An antibody Fv against a Mycena hydrophobin

The surface covered by the binder in this study belonged to a hydrophobin from the fungus Mycena. It consisted largely of loops, together with a helical stretch and parts of strands, and it mixed aromatic, polar and charged side chains. The structures were modeled, not measured, so every effect on binding described here is a prediction.

Target sequence: MFNSKALLASTLAALVSFTVASPAKPSPDAGTTVTACTGSFGTGCLPVSVSFGVCTNLNDALSGEVTSVNVPDGLICTFFEGFGCSDAHISLQQGTYDFRFTNPFFDKQAHSLNCSPQ

Starting Fv: VH: DVQLVESGGGLVQPGGSRKLSCAASGFTFSSYRMHWVRQAPEKGLEWVAYINKDGYVKYYADTVKGRFTISRDNPKNTLFLQMTSLRSEDTAMYYCARSLENSPSYRYVMDVWGAGTTVTVSS VL: DIQLTQSPASLAVSLGQRVTISCRASESVSGELGSGLQWYQQKPGQPPKLLIYAASNLQSGVPARFSGSGSGTDFSLNIHPVEEDDIAMYFCQQGFLRPATFGGGTKLEIK

Structure prediction before any mutation:
Amino acid sequence: MFNSKALLASTLAALVSFTVASPAKPSPDAGTTVTACTGSFGTGCLPVSVSFGVCTNLNDALSGEVTSVNVPDGLICTFFEGFGCSDAHISLQQGTYDFRFTNPFFDKQAHSLNCSPQ
Amino acid sequence: DVQLVESGGGLVQPGGSRKLSCAASGFTFSSYRMHWVRQAPEKGLEWVAYINKDGYVKYYADTVKGRFTISRDNPKNTLFLQMTSLRSEDTAMYYCARSLENSPSYRYVMDVWGAGTTVTVSS
Amino acid sequence: DIQLTQSPASLAVSLGQRVTISCRASESVSGELGSGLQWYQQKPGQPPKLLIYAASNLQSGVPARFSGSGSGTDFSLNIHPVEEDDIAMYFCQQGFLRPATFGGGTKLEIK
């Protein structure tokens, strides 16, 4: 409880310590957007908002219907057959993938994904 | 002994309903994805339905979509197929089958099959 | 849907001969992770039994005289030497793209 980091709170000082912070960056905590499409890339595409390290279930339009994806630079995303990141999966680094050609066993199979920085 | 035993078949009238069961033994049922496959004398083998390990992901052949529901009860080691709005072309031997292990490549590789149960749809 | 066409529809051979059964898919069933093509044997009154998966992998307990080959759209099941126990129907099946589909079958008899 004392992760005293609470102490850091003591201050706005934090806001004074500017610069540096090593990885301080205002890295966007939330994460980013992965594009998932129900056809070849460019067809039936929807954005999927993901938080890093957190499982995201695909919405009704994409769940079990994804044929292609774009994984943004610097990320690795694991796509899962089950909801809640369960069952069989594949992991994809940054890039654009059309599952019919690159991972045909997984075409129209994904129901959830989990992405993290590489 | 890995074994799958189907039951619940029989004669049913067109438009009727029937629920098939498949009792699994000799393996950890909840670790395996499962299928129903049917075989009619003139049409050969037709994949009917798929269900994943926890039972929440399901796929159906277009010929049965909207009429059949696959489900599983993992604590009881049992797979089900609820069939409704039955038609004469649903007449077949119905097999339950388990997938070979956990890989996307092997989802439709069916390494163990039951002996089947026959559904006959006739007036 | 991917259609699978088997040939021949039936054949009769002498014991000890080689049998080759062909399966042709209407579109490729192979990718970087391998082929989604299986072979099953079905004897009268029995369910199908898995012989070969992913085009060329022999299932545990299946005699080595069975082998599978092929990629893309063209696949073969080979039986050599043929034994009396091999009298059965043989089916290819793809699980590369949903829905999974089966070939029409090949009946093997011994002369």

Binder residues are marked HC (heavy chain) or LC (light chain) and numbered sequentially along each chain; unmarked residues belong to the target. The starting Fv could not be placed on the target with confidence. It served as the first working design, and each mutant was made from, and compared with, the working design of the moment.

LC p.Phe96Met, in CDR-L3, came out far ahead in the prediction and became the working design. The complex now had a credible pose, with the methionine resting against Pro104 and Phe105 in the target's helical stretch. A flexible, nonpolar chain may have fitted these rings better than a rigid phenyl group, although the uncertain starting pose allowed no direct comparison.

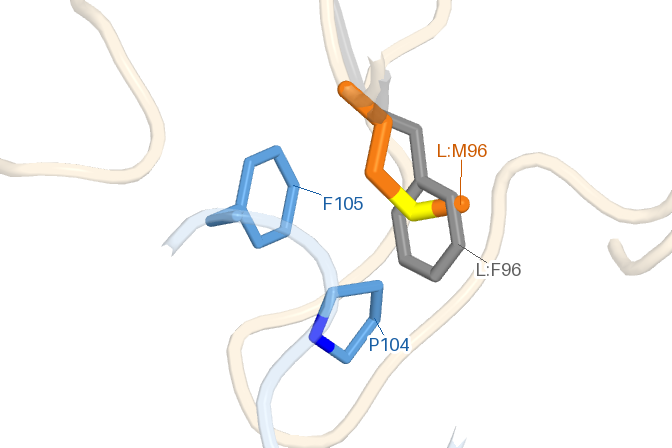
LC p.Phe96Met is shown with target Pro104 and Phe105, the old side chain in gray, the new one in orange and the target's residues in blue. Each close-up shows one of several predicted models, with close polar atoms joined by dashes; the text follows the consensus of the predictions, so the two can differ.

HC p.Ser105Ile, in CDR-H3, was strongly disfavored by the calculation. The serine had lain against the target's Phe105, and with isoleucine the model no longer settled on a reliable pose. Although the neighbor was hydrophobic, there may have been too little room for a larger, branched side chain.

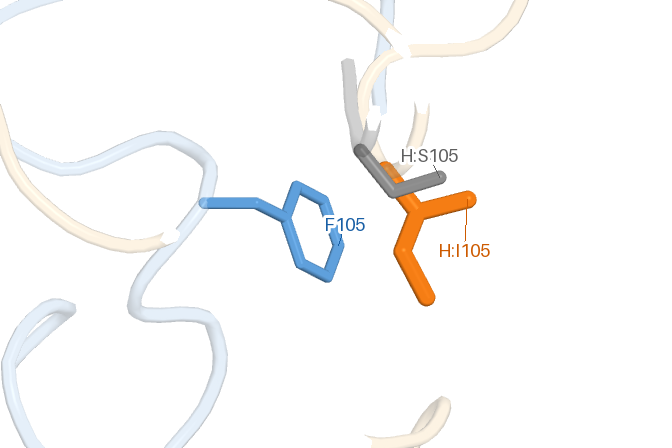
HC p.Ser105Ile is shown with target Phe105.

LC p.Arg98Phe, in CDR-L3, was predicted to bind far worse. The arginine had hydrogen-bonded to the backbone of Gly64 and Lys108. Phenylalanine could not donate such bonds, and the pose became uncertain, which suggested that this polar link helped to orient the Fv.

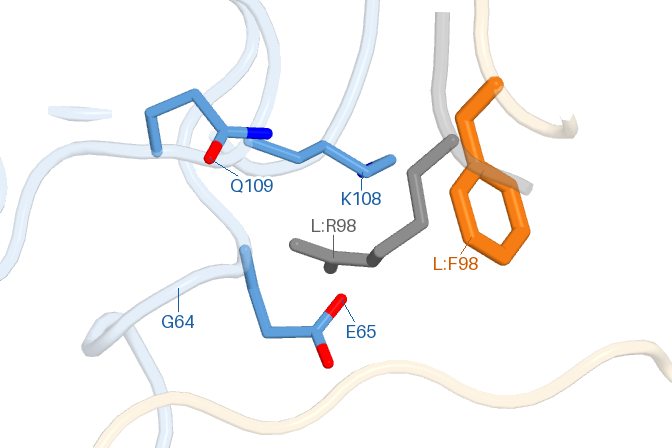
LC p.Arg98Phe is shown with target Gly64, Glu65, Lys108 and Gln109.

HC p.Tyr56Arg, in CDR-H2, was predicted to improve binding greatly and was carried forward. Tyrosine had leaned on Phe83; arginine kept that contact and added a hydrogen bond to the same residue's backbone. Its long stem and polar tip apparently served both purposes, outweighing the loss of a hydrogen bond from HC Tyr59 to the backbone of Gln109.

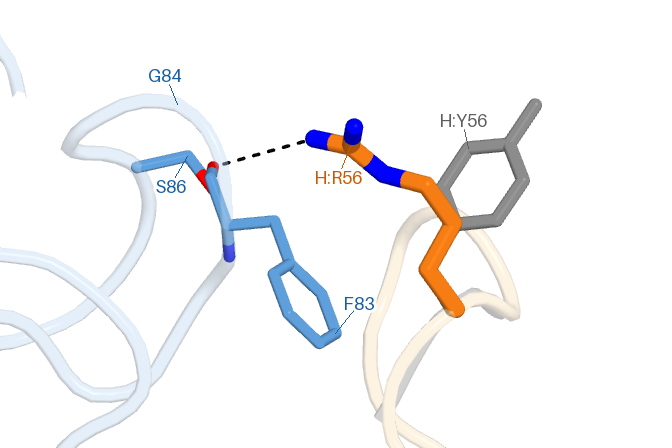
HC p.Tyr56Arg is shown with target Phe83, Gly84 and Ser86.

LC p.Leu97Arg, in CDR-L3, left the prediction essentially unchanged, and leucine was retained. Nonpolar contact with Pro104 gave way to a salt bridge with Asp107 and a hydrogen bond to the backbone of Arg100. The two ways of engaging the target seemed to be of similar worth.

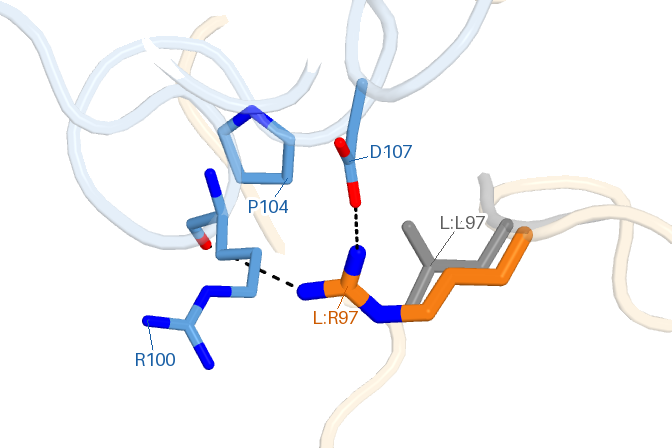
LC p.Leu97Arg is shown with target Arg100, Pro104 and Asp107.

HC p.Pro104Leu, in CDR-H3, was favored by the calculation and entered the working design. Both residues sat against Ala88 and Phe106, so the gain was not explained by new partners. Leucine may have filled this nonpolar site more fully, or removing proline may have relaxed the loop.

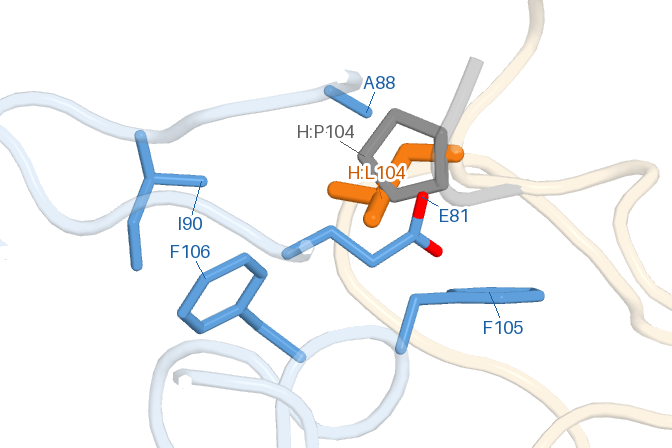
HC p.Pro104Leu is shown with target Glu81, Ala88, Ile90, Phe105 and Phe106.

LC p.Glu32Ile, in CDR-L1, came out behind in the prediction. Glutamate had lain along Asn103 and Phe105 and hydrogen-bonded to the backbone of Phe105, whereas isoleucine only grazed Thr102. New contacts elsewhere, of HC Lys53 with Asp87, HC Leu104 with Ile90 and HC Arg107 with Glu81, evidently did not compensate. A polar group able to reach the backbone seemed to matter more here than added hydrophobicity.

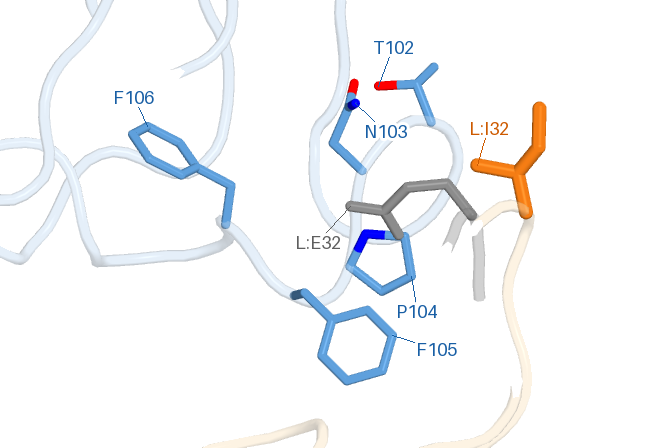
LC p.Glu32Ile is shown with target Thr102, Asn103, Pro104, Phe105 and Phe106.

With HC p.Ser105Asp, the Fv was much less likely to bind, by the model. Aspartate still touched the target's Phe105, and HC Lys53 gained contact with Asp87, but LC Glu32 lost its hold on Asn103 and Phe105, including the hydrogen bond. A negative charge beside the aromatic ring was probably costly. Taken with the isoleucine mutant, the result pointed to a need for a small, neutral residue.

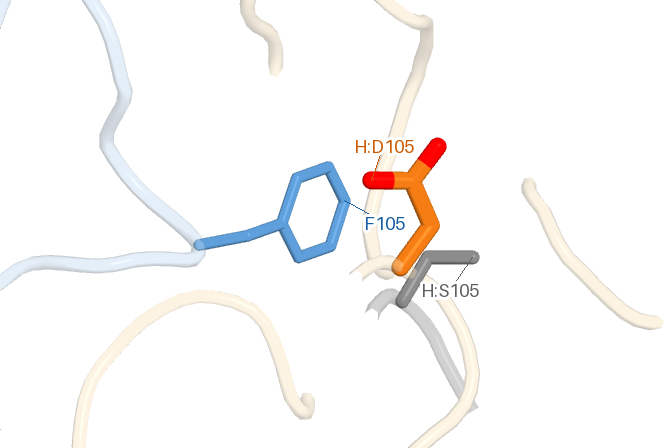
HC p.Ser105Asp is shown with target Phe105.

HC p.Leu104Met was predicted to bind about as well as the working design, which kept its leucine. Methionine met the same partners, Ala88 and Phe106, as would be expected if the site accepted nonpolar chains of roughly this size.

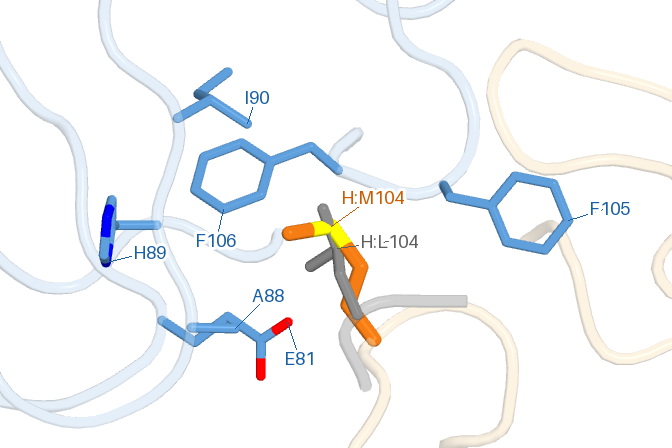
HC p.Leu104Met is shown with target Glu81, Ala88, His89, Ile90, Phe105 and Phe106.

At the same position, HC p.Leu104Phe was predicted to impair binding. The ring kept Ala88 and Phe106 and also reached Glu81 and Gln109. However, the salt bridges from HC Lys53 to Asp87 and from HC Arg107 to Glu81 disappeared, as did the close fit of HC Tyr59 against Gln109. The bulkier residue appeared to have spilled out of the nonpolar site and disturbed its polar surroundings.

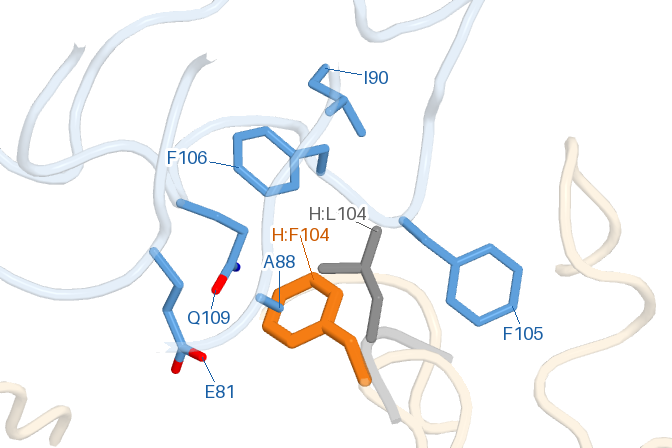
HC p.Leu104Phe is shown with target Glu81, Ala88, Ile90, Phe105, Phe106 and Gln109.

HC p.Asn52Lys, in CDR-H2, was disfavored by the calculation. Asparagine had only brushed Gly82 and Asp87, while lysine lay against Glu81 and Asp87 and formed salt bridges with both. HC Tyr59, however, lost its hydrogen bond and other contact with Gln109 and instead touched Gly64, while HC Tyr50 took up a hydrogen bond to Gln109. The new ion pairs seemingly did not repay this rearrangement.

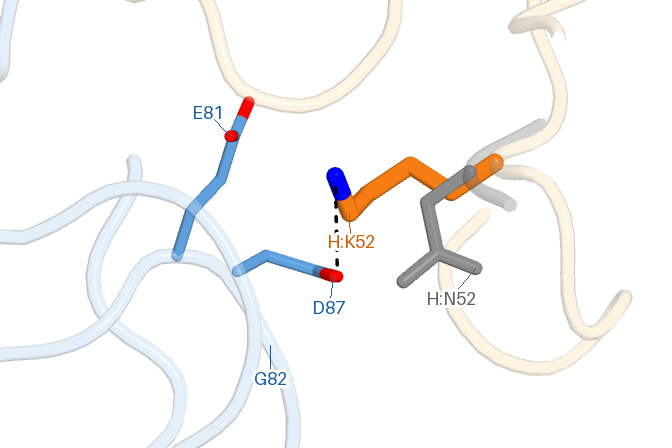
HC p.Asn52Lys is shown with target Glu81, Gly82 and Asp87.

LC p.Gly34Asn, in CDR-L1, came out far behind in the prediction. Glycine had made only slight contact with Phe105. Asparagine pressed against that residue, and LC Glu32 lost its contacts with Asn103 and Phe105, hydrogen bond included. The added side chain probably kept the loop from lying close to the target.

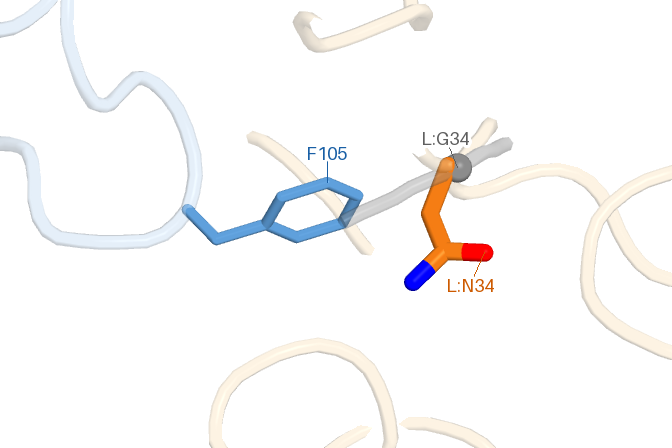
LC p.Gly34Asn is shown with target Phe105.

For LC p.Gly31Glu, in the same loop, the model predicted much worse binding. A glancing approach to Pro104 and Phe105 became full contact, and again LC Glu32 was parted from Asn103 and Phe105. Added bulk, a charge beside nonpolar rings or the loss of glycine's backbone freedom could each have contributed.

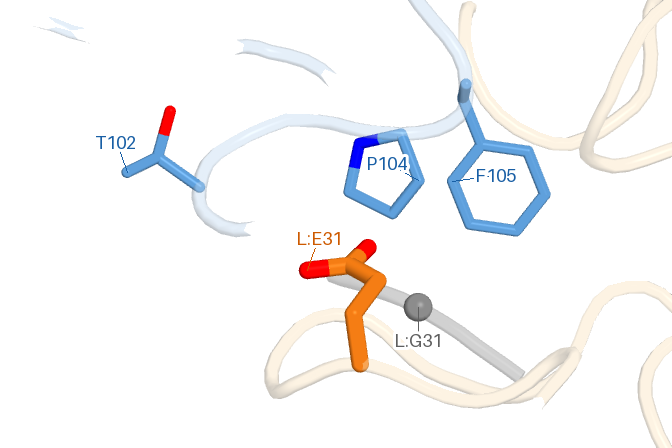
LC p.Gly31Glu is shown with target Thr102, Pro104 and Phe105.

HC p.Asn52Arg was less likely to bind, by the model. Unlike the loosely engaged asparagine, arginine lay against Glu81, formed a salt bridge with it and hydrogen-bonded to its backbone. HC Leu104 gained contact with Glu81, Phe105 and Gln109, but HC Ser105 left the target's Phe105, HC Lys53 lost its salt bridge to Asp87, and HC Tyr59 lost its hydrogen bond to Gln109. Lysine had broken that hydrogen bond too, suggesting that a long cation here crowded an acidic patch already served by other residues.

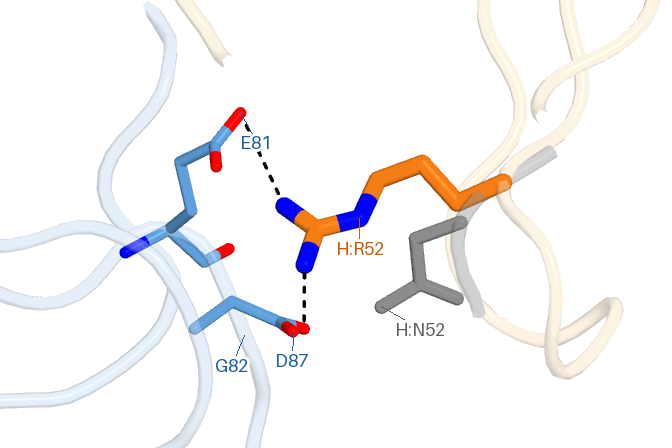
HC p.Asn52Arg is shown with target Glu81, Gly82 and Asp87.

LC p.Ser35Ala, in CDR-L1, made no appreciable difference to the prediction and was not adopted. Both residues stayed at the fringe of Phe105, so the hydroxyl apparently contributed little.

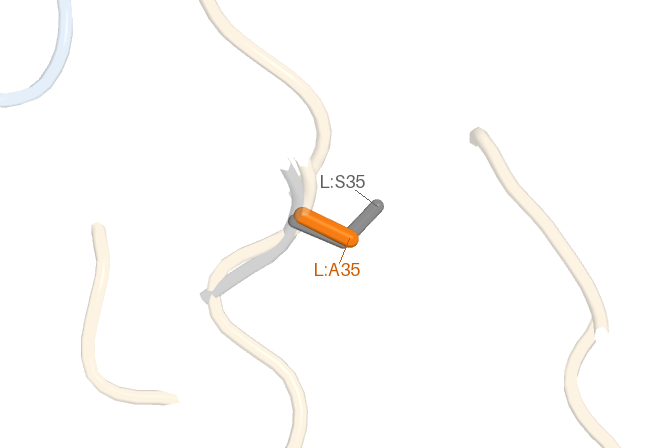
LC p.Ser35Ala is shown, with no target residue near enough to be drawn.

The best design overall combined LC p.Phe96Met with HC p.Tyr56Arg/p.Pro104Leu. It was predicted to bind far better than the starting Fv, with a confidently modeled interface.

Final Fv: VH: DVQLVESGGGLVQPGGSRKLSCAASGFTFSSYRMHWVRQAPEKGLEWVAYINKDGRVKYYADTVKGRFTISRDNPKNTLFLQMTSLRSEDTAMYYCARSLENSLSYRYVMDVWGAGTTVTVSS VL: DIQLTQSPASLAVSLGQRVTISCRASESVSGELGSGLQWYQQKPGQPPKLLIYAASNLQSGVPARFSGSGSGTDFSLNIHPVEEDDIAMYFCQQGMLRPATFGGGTKLEIK

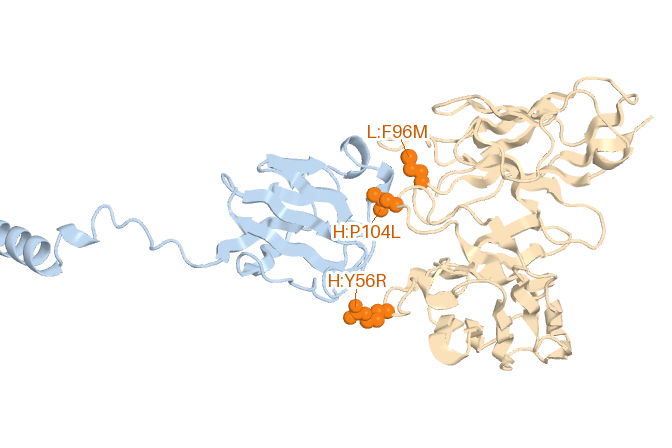
The whole final complex is shown with the target in pale blue, the binder in pale orange and the side chains that differ from the start as orange spheres.

For this target, the predictions favored a close, largely nonpolar fit around Pro104, Phe105 and Phe106. LC Met96, Leu97 and Leu33 covered Pro104 and Phe105 between them, although arginine was tolerated at LC 97. HC 104 called for a medium-sized nonpolar chain, leucine or methionine, against Ala88 and Phe106. Small residues were preferred at HC Ser105, LC Gly31 and LC Gly34, while LC 35 accepted serine or alanine.

Around this patch, the predictions favored side chains able to hydrogen-bond to the target's backbone: LC Glu32 at Phe105, LC Arg98 at Gly64 and Lys108, and HC Arg56 at Phe83. Among the positions left unvaried, HC Arg33, Lys53 and Arg107 paired with the acidic Glu81 and Asp87, HC Tyr59 engaged Lys108, Gln109 and His111, and HC Val57 lay against Phe83 and His111. The changes to avoid, by the model, were nonpolar replacements for LC Glu32 or Arg98, added bulk or negative charge at the close-fitting small positions beside Phe105, phenylalanine at LC 96 or HC 104, and a long cation at HC 52. New contacts tended to be disfavored when they came at the expense of established hydrogen bonds and salt bridges.